Substitutions in a nanobody against a VapC ribonuclease

The target is a VapC toxin family PIN domain ribonuclease from Candidatus Aerophobetes.

Target sequence: MIFIDANIVMYAVGRPHRYKEACARIIVDISEGKIPTVTDCEILQEILYRYWYIRELEKGLQVFEDFQNLVPKIFPIGREDLIESAQILRENFPVSPRDALHVAVMRNNGVNSILSTDTHFDLIPRIQRKDPLTMSDESV

Starting nanobody, numbered sequentially rather than by an antibody scheme: EVQLVESGGGVVQPGGSLRLSCVASRITIGELNMAWYRQTPGNQRDWLATIDTDGGTDYADSVKGRFTVSRDNAKNTVYLQMNSLRPEDTALYYCRDEFGDYWGQGTLVTVSS

Backbone model:
Amino acid sequence: MIFIDANIVMYAVGRPHRYKEACARIIVDISEGKIPTVTDCEILQEILYRYWYIRELEKGLQVFEDFQNLVPKIFPIGREDLIESAQILRENFPVSPRDALHVAVMRNNGVNSILSTDTHFDLIPRIQRKDPLTMSDESV
Amino acid sequence: EVQLVESGGGVVQPGGSLRLSCVASRITIGELNMAWYRQTPGNQRDWLATIDTDGGTDYADSVKGRFTVSRDNAKNTVYLQMNSLRPEDTALYYCRDEFGDYWGQGTLVTVSS
């Protein structure tokens, strides 16, 4: 089981750049059941917020709908996840509160791998970040 | 609507340097990952560099070691320092956040031997 970060879908549907094609192939592989993926409800909110913030809410709503239909298991966020995320922040890793919450959900659900372009996850113990550029090569 | 104004382009000899600027309005860039792209006639826009909200940077192999992206959030501005310029760097240069669908007018860089 691999936790999928918001940036994977955002690059896949975004404009040309180095991650776009790799992320798009990963989205296809997920849709075909080749990569068993999970995510959390905060990823869905992050998608809405980020597109709203850049004044592209209509695209954000479409990405939100497509993403939640893509990923078969989406963890809820509860108080225990927030408590664990606060503890992660006290451990002084250079992660945002939002990223700490994703790590907390992963820990509380026994998920040890994250598919993400954000190299800050490399700094967190017992979390293995999968780079979309190398993950796409493995999936072929 | 979001506006991005690129500037600082011009004509320079091979081996020269230029510093490009990108000023944003109607959006605060401090909470956005910002990126530089370039386009030659008849081609797609190519990604060059990204600077994240924490100042972390990433570069395309073609410019790594020669170009440096930076930001000044107080001025709502992103910069691209371009050193050791080559004729193949001749292009129209654009900035934007990584995920939006809008583009500015770009600023033209010409490297002529």

All structures and binding outcomes here are computed, not measured.

Under L32F and F99Y, the interface with the target is predicted to become weaker. In the starting binder, Leu32 of CDR1 rests against target Tyr53 and Ile54, while Phe99 of CDR3 lies against target Met10, Tyr11 and Arg50. Both substitutions add bulk, and tyrosine brings a hydroxyl that needs a partner. Crowding is plausible, but the variant cannot be placed reliably enough to tell. The starting design stays.

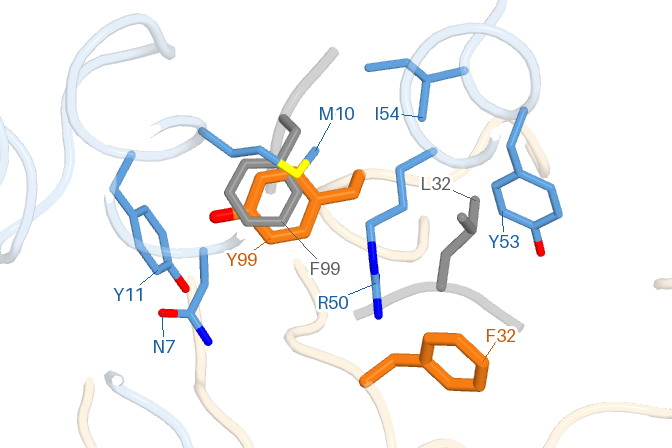
F99Y and L32F near target Met10, Tyr11, Tyr53 and Ile54, with old side chains gray, new ones orange and target residues blue. Only one of the repeated predictions is pictured each time, with dashes for its possible hydrogen bonds; the text follows the consensus of the predictions, so the two can differ.

The binder is altered by D97N and D101T in CDR3, and its predicted grip loosens. Binder Asp97 touches target Ile54, and binder Asp101 forms a salt bridge with target Lys59 while sitting near the like-charged Glu56. Neutral threonine would ease that repulsion but sacrifice the bridge, perhaps a poor trade. The new contacts are uncertain.

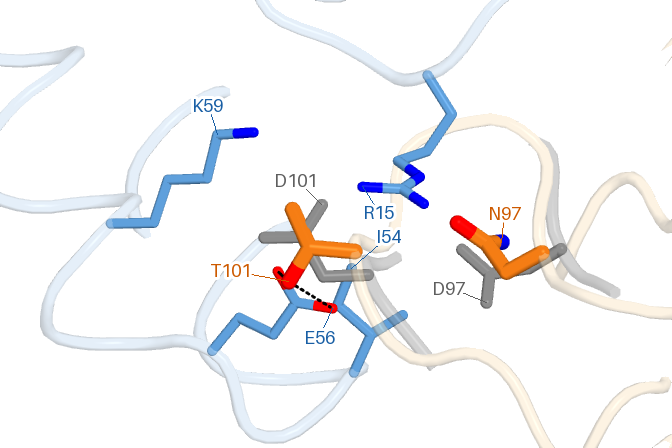
D101T and D97N beside target Arg15, Ile54, Glu56 and Lys59.

Bearing D54F and F99L, the binder is expected to bind less strongly. Its Asp54, in CDR2, only grazes target His120, so a phenylalanine there may find little to bury itself against. Leucine at 99 stays hydrophobic but offers target Met10 and Tyr11 no ring face. Without a dependable model of the complex, either could be responsible.

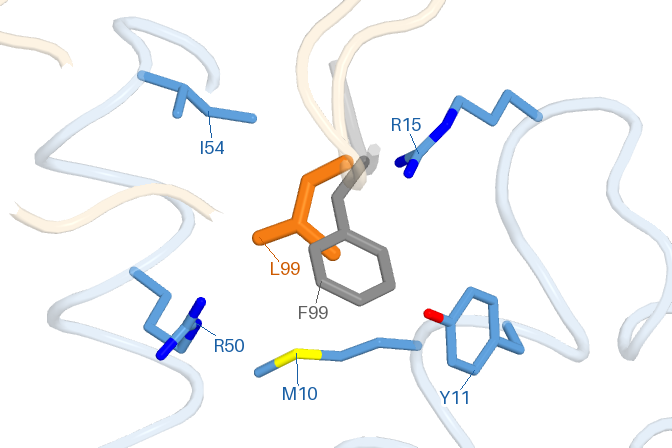
F99L among target Met10, Tyr11 and Arg50.

One would expect the T28E and L32V variant to bind more tightly than the starting design. Binder position 28, in CDR1, hydrogen bonds to target Tyr53 through its backbone, and glutamate preserves that bond. The shorter Val32 still touches target Tyr53 but lets go of Ile54. Over in CDR3, Asp97 gains a salt bridge to target Arg15, though it also nears Glu56, and binder Phe99 gains a backbone hydrogen bond to target Lys59. The CDR1 pair may let the neighboring loop settle differently. Both substitutions are carried forward.

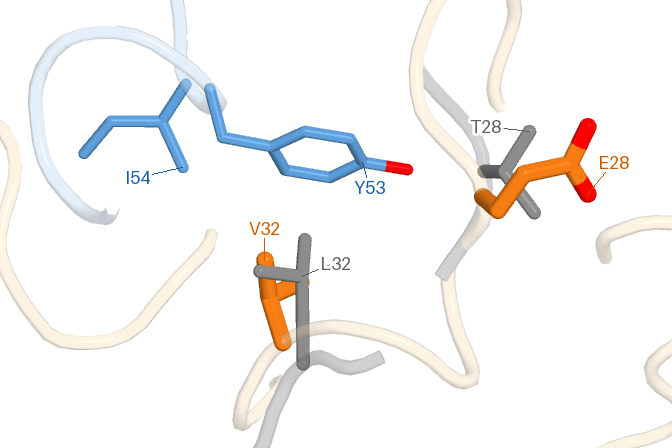
L32V and T28E beside target Tyr53 and Ile54.

Under E28R, G30S and V32L, the modelled interface becomes weaker than in the best design so far. The binder's Arg28 keeps the backbone bond, its Ser30 finds no lasting partner, and its Leu32 regains target Ile54. However, binder Asp97 loses its salt bridge and backbone bond to target Arg15. Binder Asp101 pairs with that arginine instead, apparently without making up the loss.

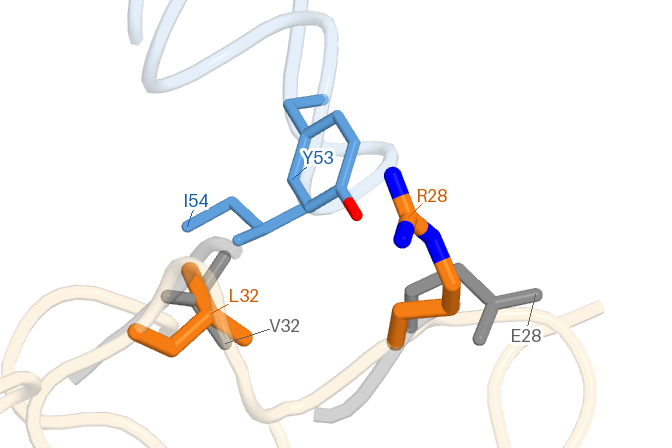
V32L and E28R beside target Tyr53 and Ile54.

The binder is altered by E28G and D97W, which loosens its computed grip. Its Gly28 still bonds to target Tyr53, since that takes no side chain. Binder Trp97 keeps the contact with target Ile54 but gives up the salt bridge and backbone bond to Arg15, and binder Phe99 loses its bond to target Lys59. Charge may be worth more than hydrophobic surface at 97, although the glycine could also contribute.

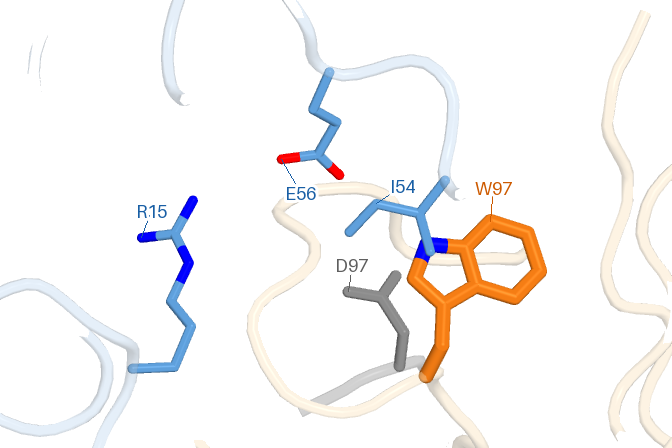
D97W near target Arg15, Ile54 and Glu56.

Bearing E98G and F99R, the binder is predicted to bind far less strongly. In the best design so far, its Glu98 hydrogen bonds to target Tyr11 and His17, and its Phe99 nestles against target Met10, Tyr11 and Tyr51. No trustworthy arrangement emerges for the variant. Glycine probably makes CDR3 floppier, while arginine would put a charge on a largely nonpolar patch.

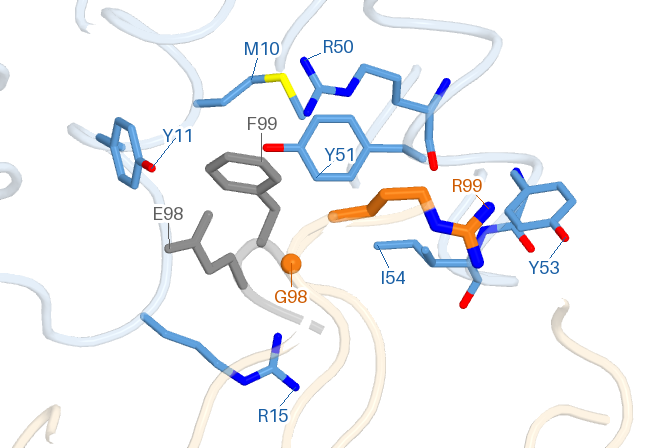
F99R and E98G laid onto the earlier design's pose, near target Met10, Tyr11 and Tyr51.

One would expect the E31R, G56D and E98N variant to bind far more tightly than the best design so far. In CDR1, Arg31 lies against target Tyr53 as glutamate did, and its long side chain, a good hydrogen bond donor, suits a new bond to target Tyr49. Binder Asn98 gives up glutamate's hydrogen bonds to target Tyr11 and His17, but stays against Tyr11 and pairs backbone to backbone with target Arg15.

The binder's Asp56, in CDR2, has no steady contact, just like the glycine before it. Elsewhere, its Trp47 picks up target Pro16 and its Tyr59 makes a backbone bond to target Arg18. The gain cannot be assigned to one substitution, and all three are carried forward.

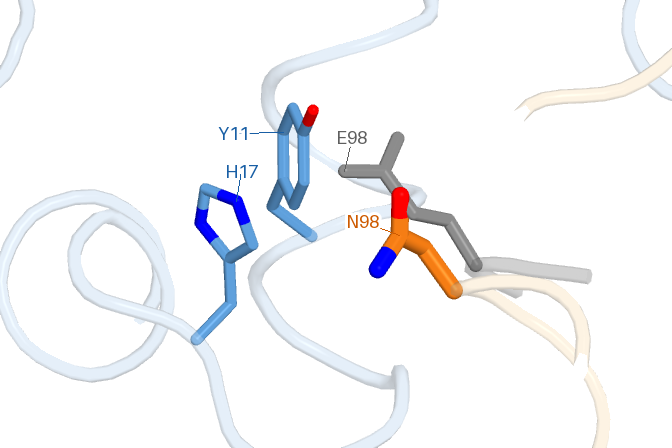
E98N beside target Tyr11 and His17.

Under N98S, G100A and Y102L, the predicted interface becomes far weaker than in this new best design. The original CDR3 residues all use their backbones to hydrogen bond to target Arg15, and binder Tyr102 also leans on target Glu56. Backbone bonds depend on loop shape, and glycine allows turns that alanine resists. The loop may therefore be distorted, though the variant's placement is too uncertain to show it.

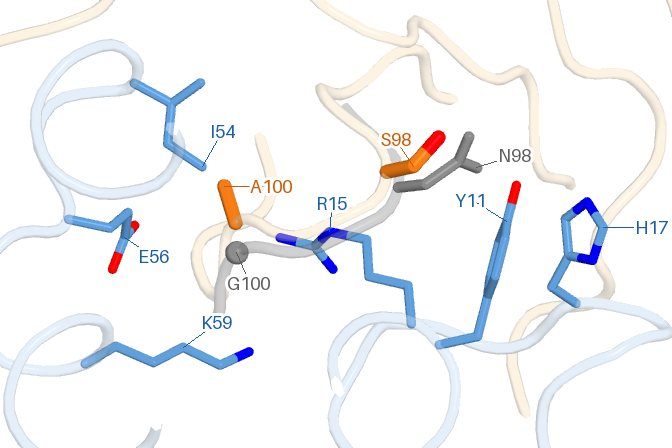
G100A and N98S near target Tyr11, Arg15 and Glu56.

The binder is altered by N98H, F99Y and D101E, and its modelled grip loosens greatly. The changes look conservative, but each enlarges a CDR3 side chain that already touches the target: Asn98 at target Tyr11, Phe99 in the nonpolar patch, and Asp101 at target Lys59. The new contacts are unresolved, but retaining a ring or a charge may not suffice where space is tight.

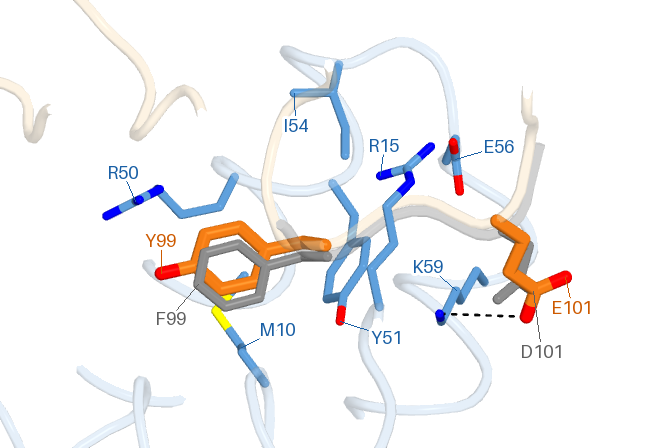
F99Y and D101E near target Met10, Tyr51, Glu56 and Lys59.

Bearing V32Y, D54N and D101N, the binder is expected to bind much less strongly. Its Val32 touches both target Tyr53 and Ile54 in the best design so far, so tyrosine may not fit. Asparagine at 101 cannot form the salt bridge to target Lys59, while binder position 54 has only a glancing contact to lose. No reliable complex is available to separate these effects.

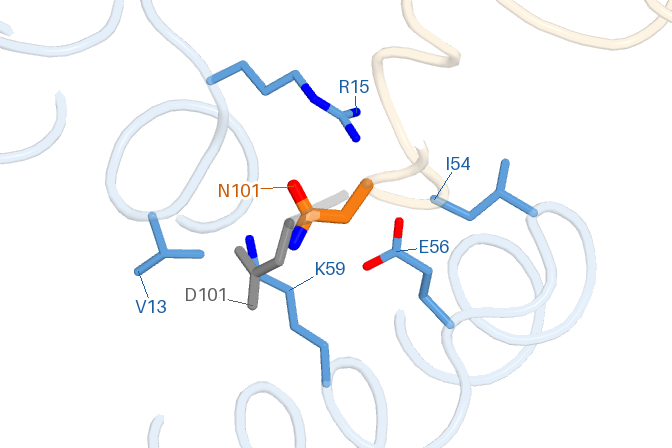
D101N laid onto the earlier design's pose, near target Arg15, Glu56 and Lys59.

One would expect the R96K, D97A and F99I variant to bind far more weakly. The binder's Arg96 and Asp97 form complementary salt bridges with target Glu56 and Arg15, respectively. Lysine keeps the positive charge with a different reach, alanine removes the negative one, and isoleucine replaces the flat ring at 99 with a branched chain. Any of these could matter, and the bound position is unclear.

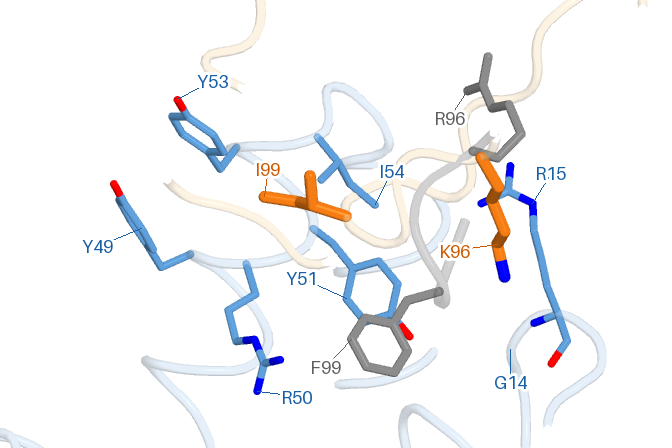
F99I and R96K laid onto the earlier design's pose, near target Arg15, Tyr51 and Ile54.

Under D58W and F99I, the computed interface becomes much weaker. Binder Asp58, in CDR2, forms a salt bridge with target Arg18 that tryptophan cannot reproduce, and the binder again loses its ring against target Met10, Tyr11 and Tyr51. Disturbing separate anchors at once may be why no convincing binding mode appears.

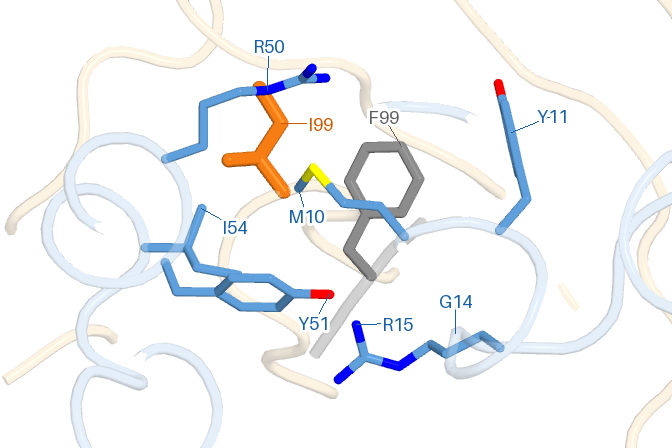
F99I laid onto the earlier design's pose, among target Met10, Tyr11 and Tyr51.

The binder is altered by R31T, D54S and Y102N, and its predicted grip is greatly loosened. Threonine is probably too short to reach target Tyr49 as binder Arg31 does, and asparagine offers target Glu56 less surface than binder Tyr102. These seem likelier causes than the faint contact between binder Asp54 and target His120, but the variant's geometry is in doubt.

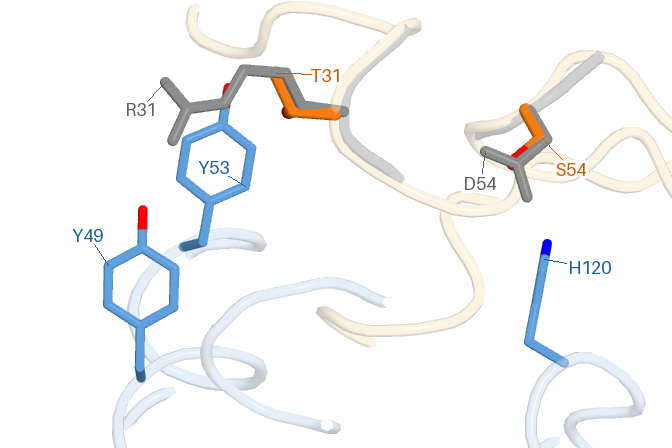
R31T and D54S laid onto the earlier design's pose, near target Tyr49, Tyr53 and His120.

Bearing N98E and F99M, the binder is predicted to bind far less strongly. Its contacts cannot be read with confidence. Glutamate at 98 sits against target Tyr11 in earlier designs, so suspicion falls more on methionine, a flexible substitute for the rigid ring against target Met10, Tyr11 and Tyr51.

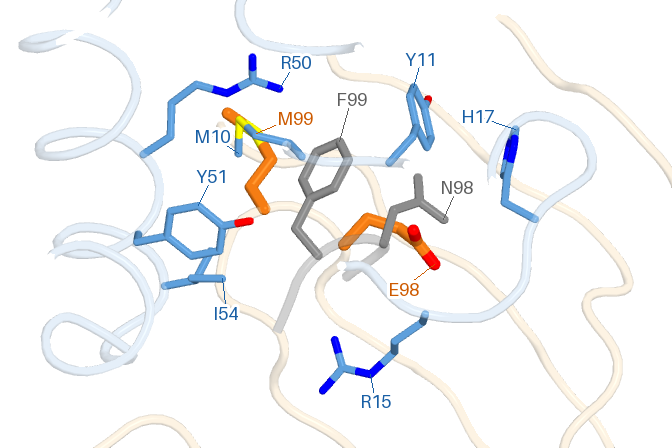
F99M and N98E laid onto the earlier design's pose, near target Met10, Tyr11, His17 and Tyr51.

One would expect the R31N, R96G and G100N variant to bind much more weakly. Binder Asn31 hydrogen bonds to target Tyr53, but the bond to Tyr49 is gone. Binder Gly96 hardly reaches target Arg15 and cannot bridge to Glu56, and binder Asp97 loses its salt bridge too. The binder's Asn100 adds a hydrogen bond to target Arg15 and a contact with Glu56, which apparently do not repay those losses.

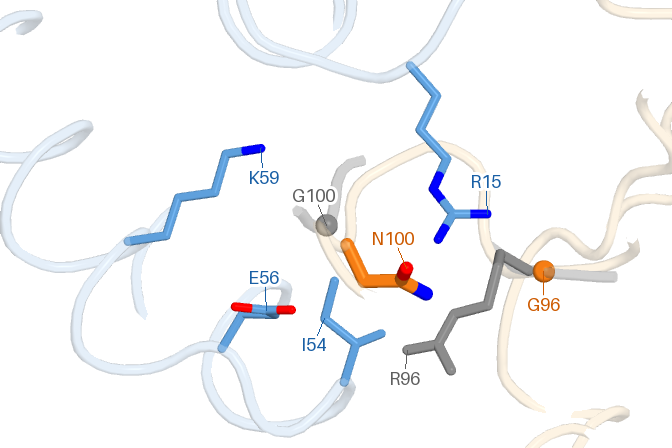
G100N and R96G near target Arg15, Glu56 and Lys59.

Under E28T, V32L and N98E, all returns to starting residues, the modelled interface becomes weaker. The binder's Thr28 and Leu32 keep the existing contacts with target Tyr53 and Ile54. Its Glu98 retains the backbone pairing with target Arg15 and adds hydrogen bonds to Tyr11 and His17. The contacts do not explain the decline, but they show that the backbone pairing does not require asparagine.

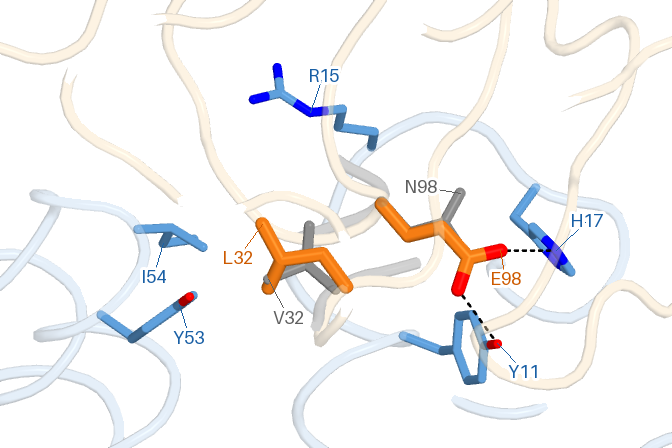
N98E and V32L near target Tyr11, His17, Tyr53 and Ile54.

The binder is altered by V32F, R96E and G100E, and its computed grip loosens sharply. Phenylalanine may crowd target Tyr53 and Ile54, where valine fits. The glutamates might attract target Arg15, but they remove the binder's positive partner for target Glu56 and add acid to an already acidic loop. This is inference, since the variant has no dependable placement.

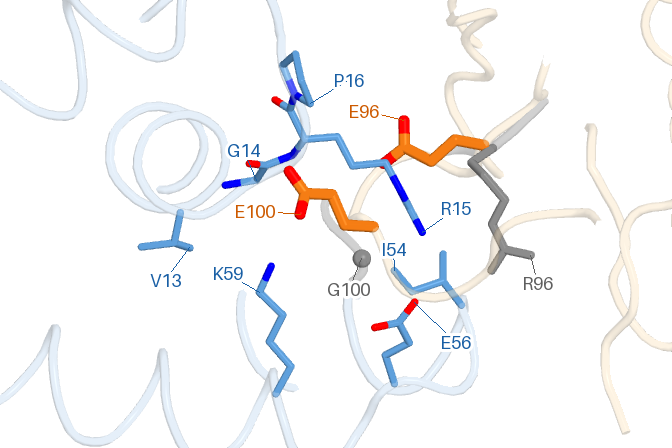
G100E and R96E laid onto the earlier design's pose, near target Arg15, Glu56 and Lys59.

The best design overall carries T28E, E31R, L32V, G56D and E98N. It is predicted to bind far more strongly than the start, and its interface is modelled with confidence.

Final sequence: EVQLVESGGGVVQPGGSLRLSCVASRIEIGRVNMAWYRQTPGNQRDWLATIDTDGDTDYADSVKGRFTVSRDNAKNTVYLQMNSLRPEDTALYYCRDNFGDYWGQGTLVTVSS

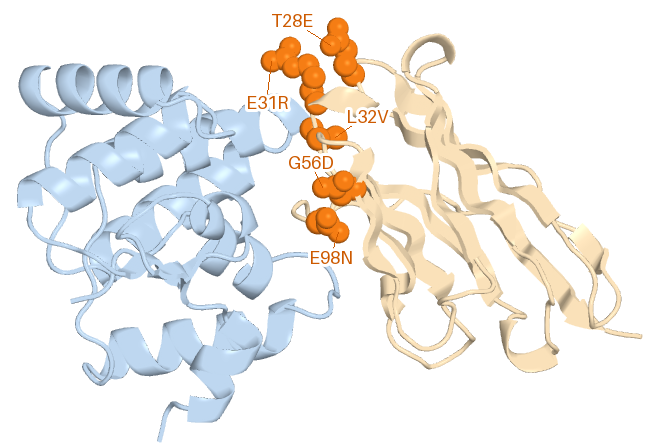
The whole final complex, with the target pale blue, the binder pale orange and the side chains that differ from the start as orange spheres.

For this target, the predictions favor a CDR3 that combines a nonpolar anchor with matched charges. Binder Phe99 covers target Met10, Tyr11 and Tyr51, while binder Arg96, Asp97 and Asp101 pair with target Glu56, Arg15 and Lys59, respectively. The binder's Asn98, Gly100 and Tyr102 hold target Arg15 through their backbones. In CDR1, the favored combination is a long donor, Arg31, reaching target Tyr49, a compact Val32 against target Tyr53 and Ile54, and Glu28, whose contact is through its backbone. Binder Asp58 supplies an acid for target Arg18, and framework Tyr37, Trp47 and Trp103 lay aromatic surface along the target loop from Arg15 to Arg18.

The predictions argue against replacing binder Phe99, putting a ring at 32, enlarging Gly100 or disturbing the CDR3 salt bridges, even with similar residues. Every variant changes several positions, so these preferences are patterns across combinations, with no single substitution tested alone.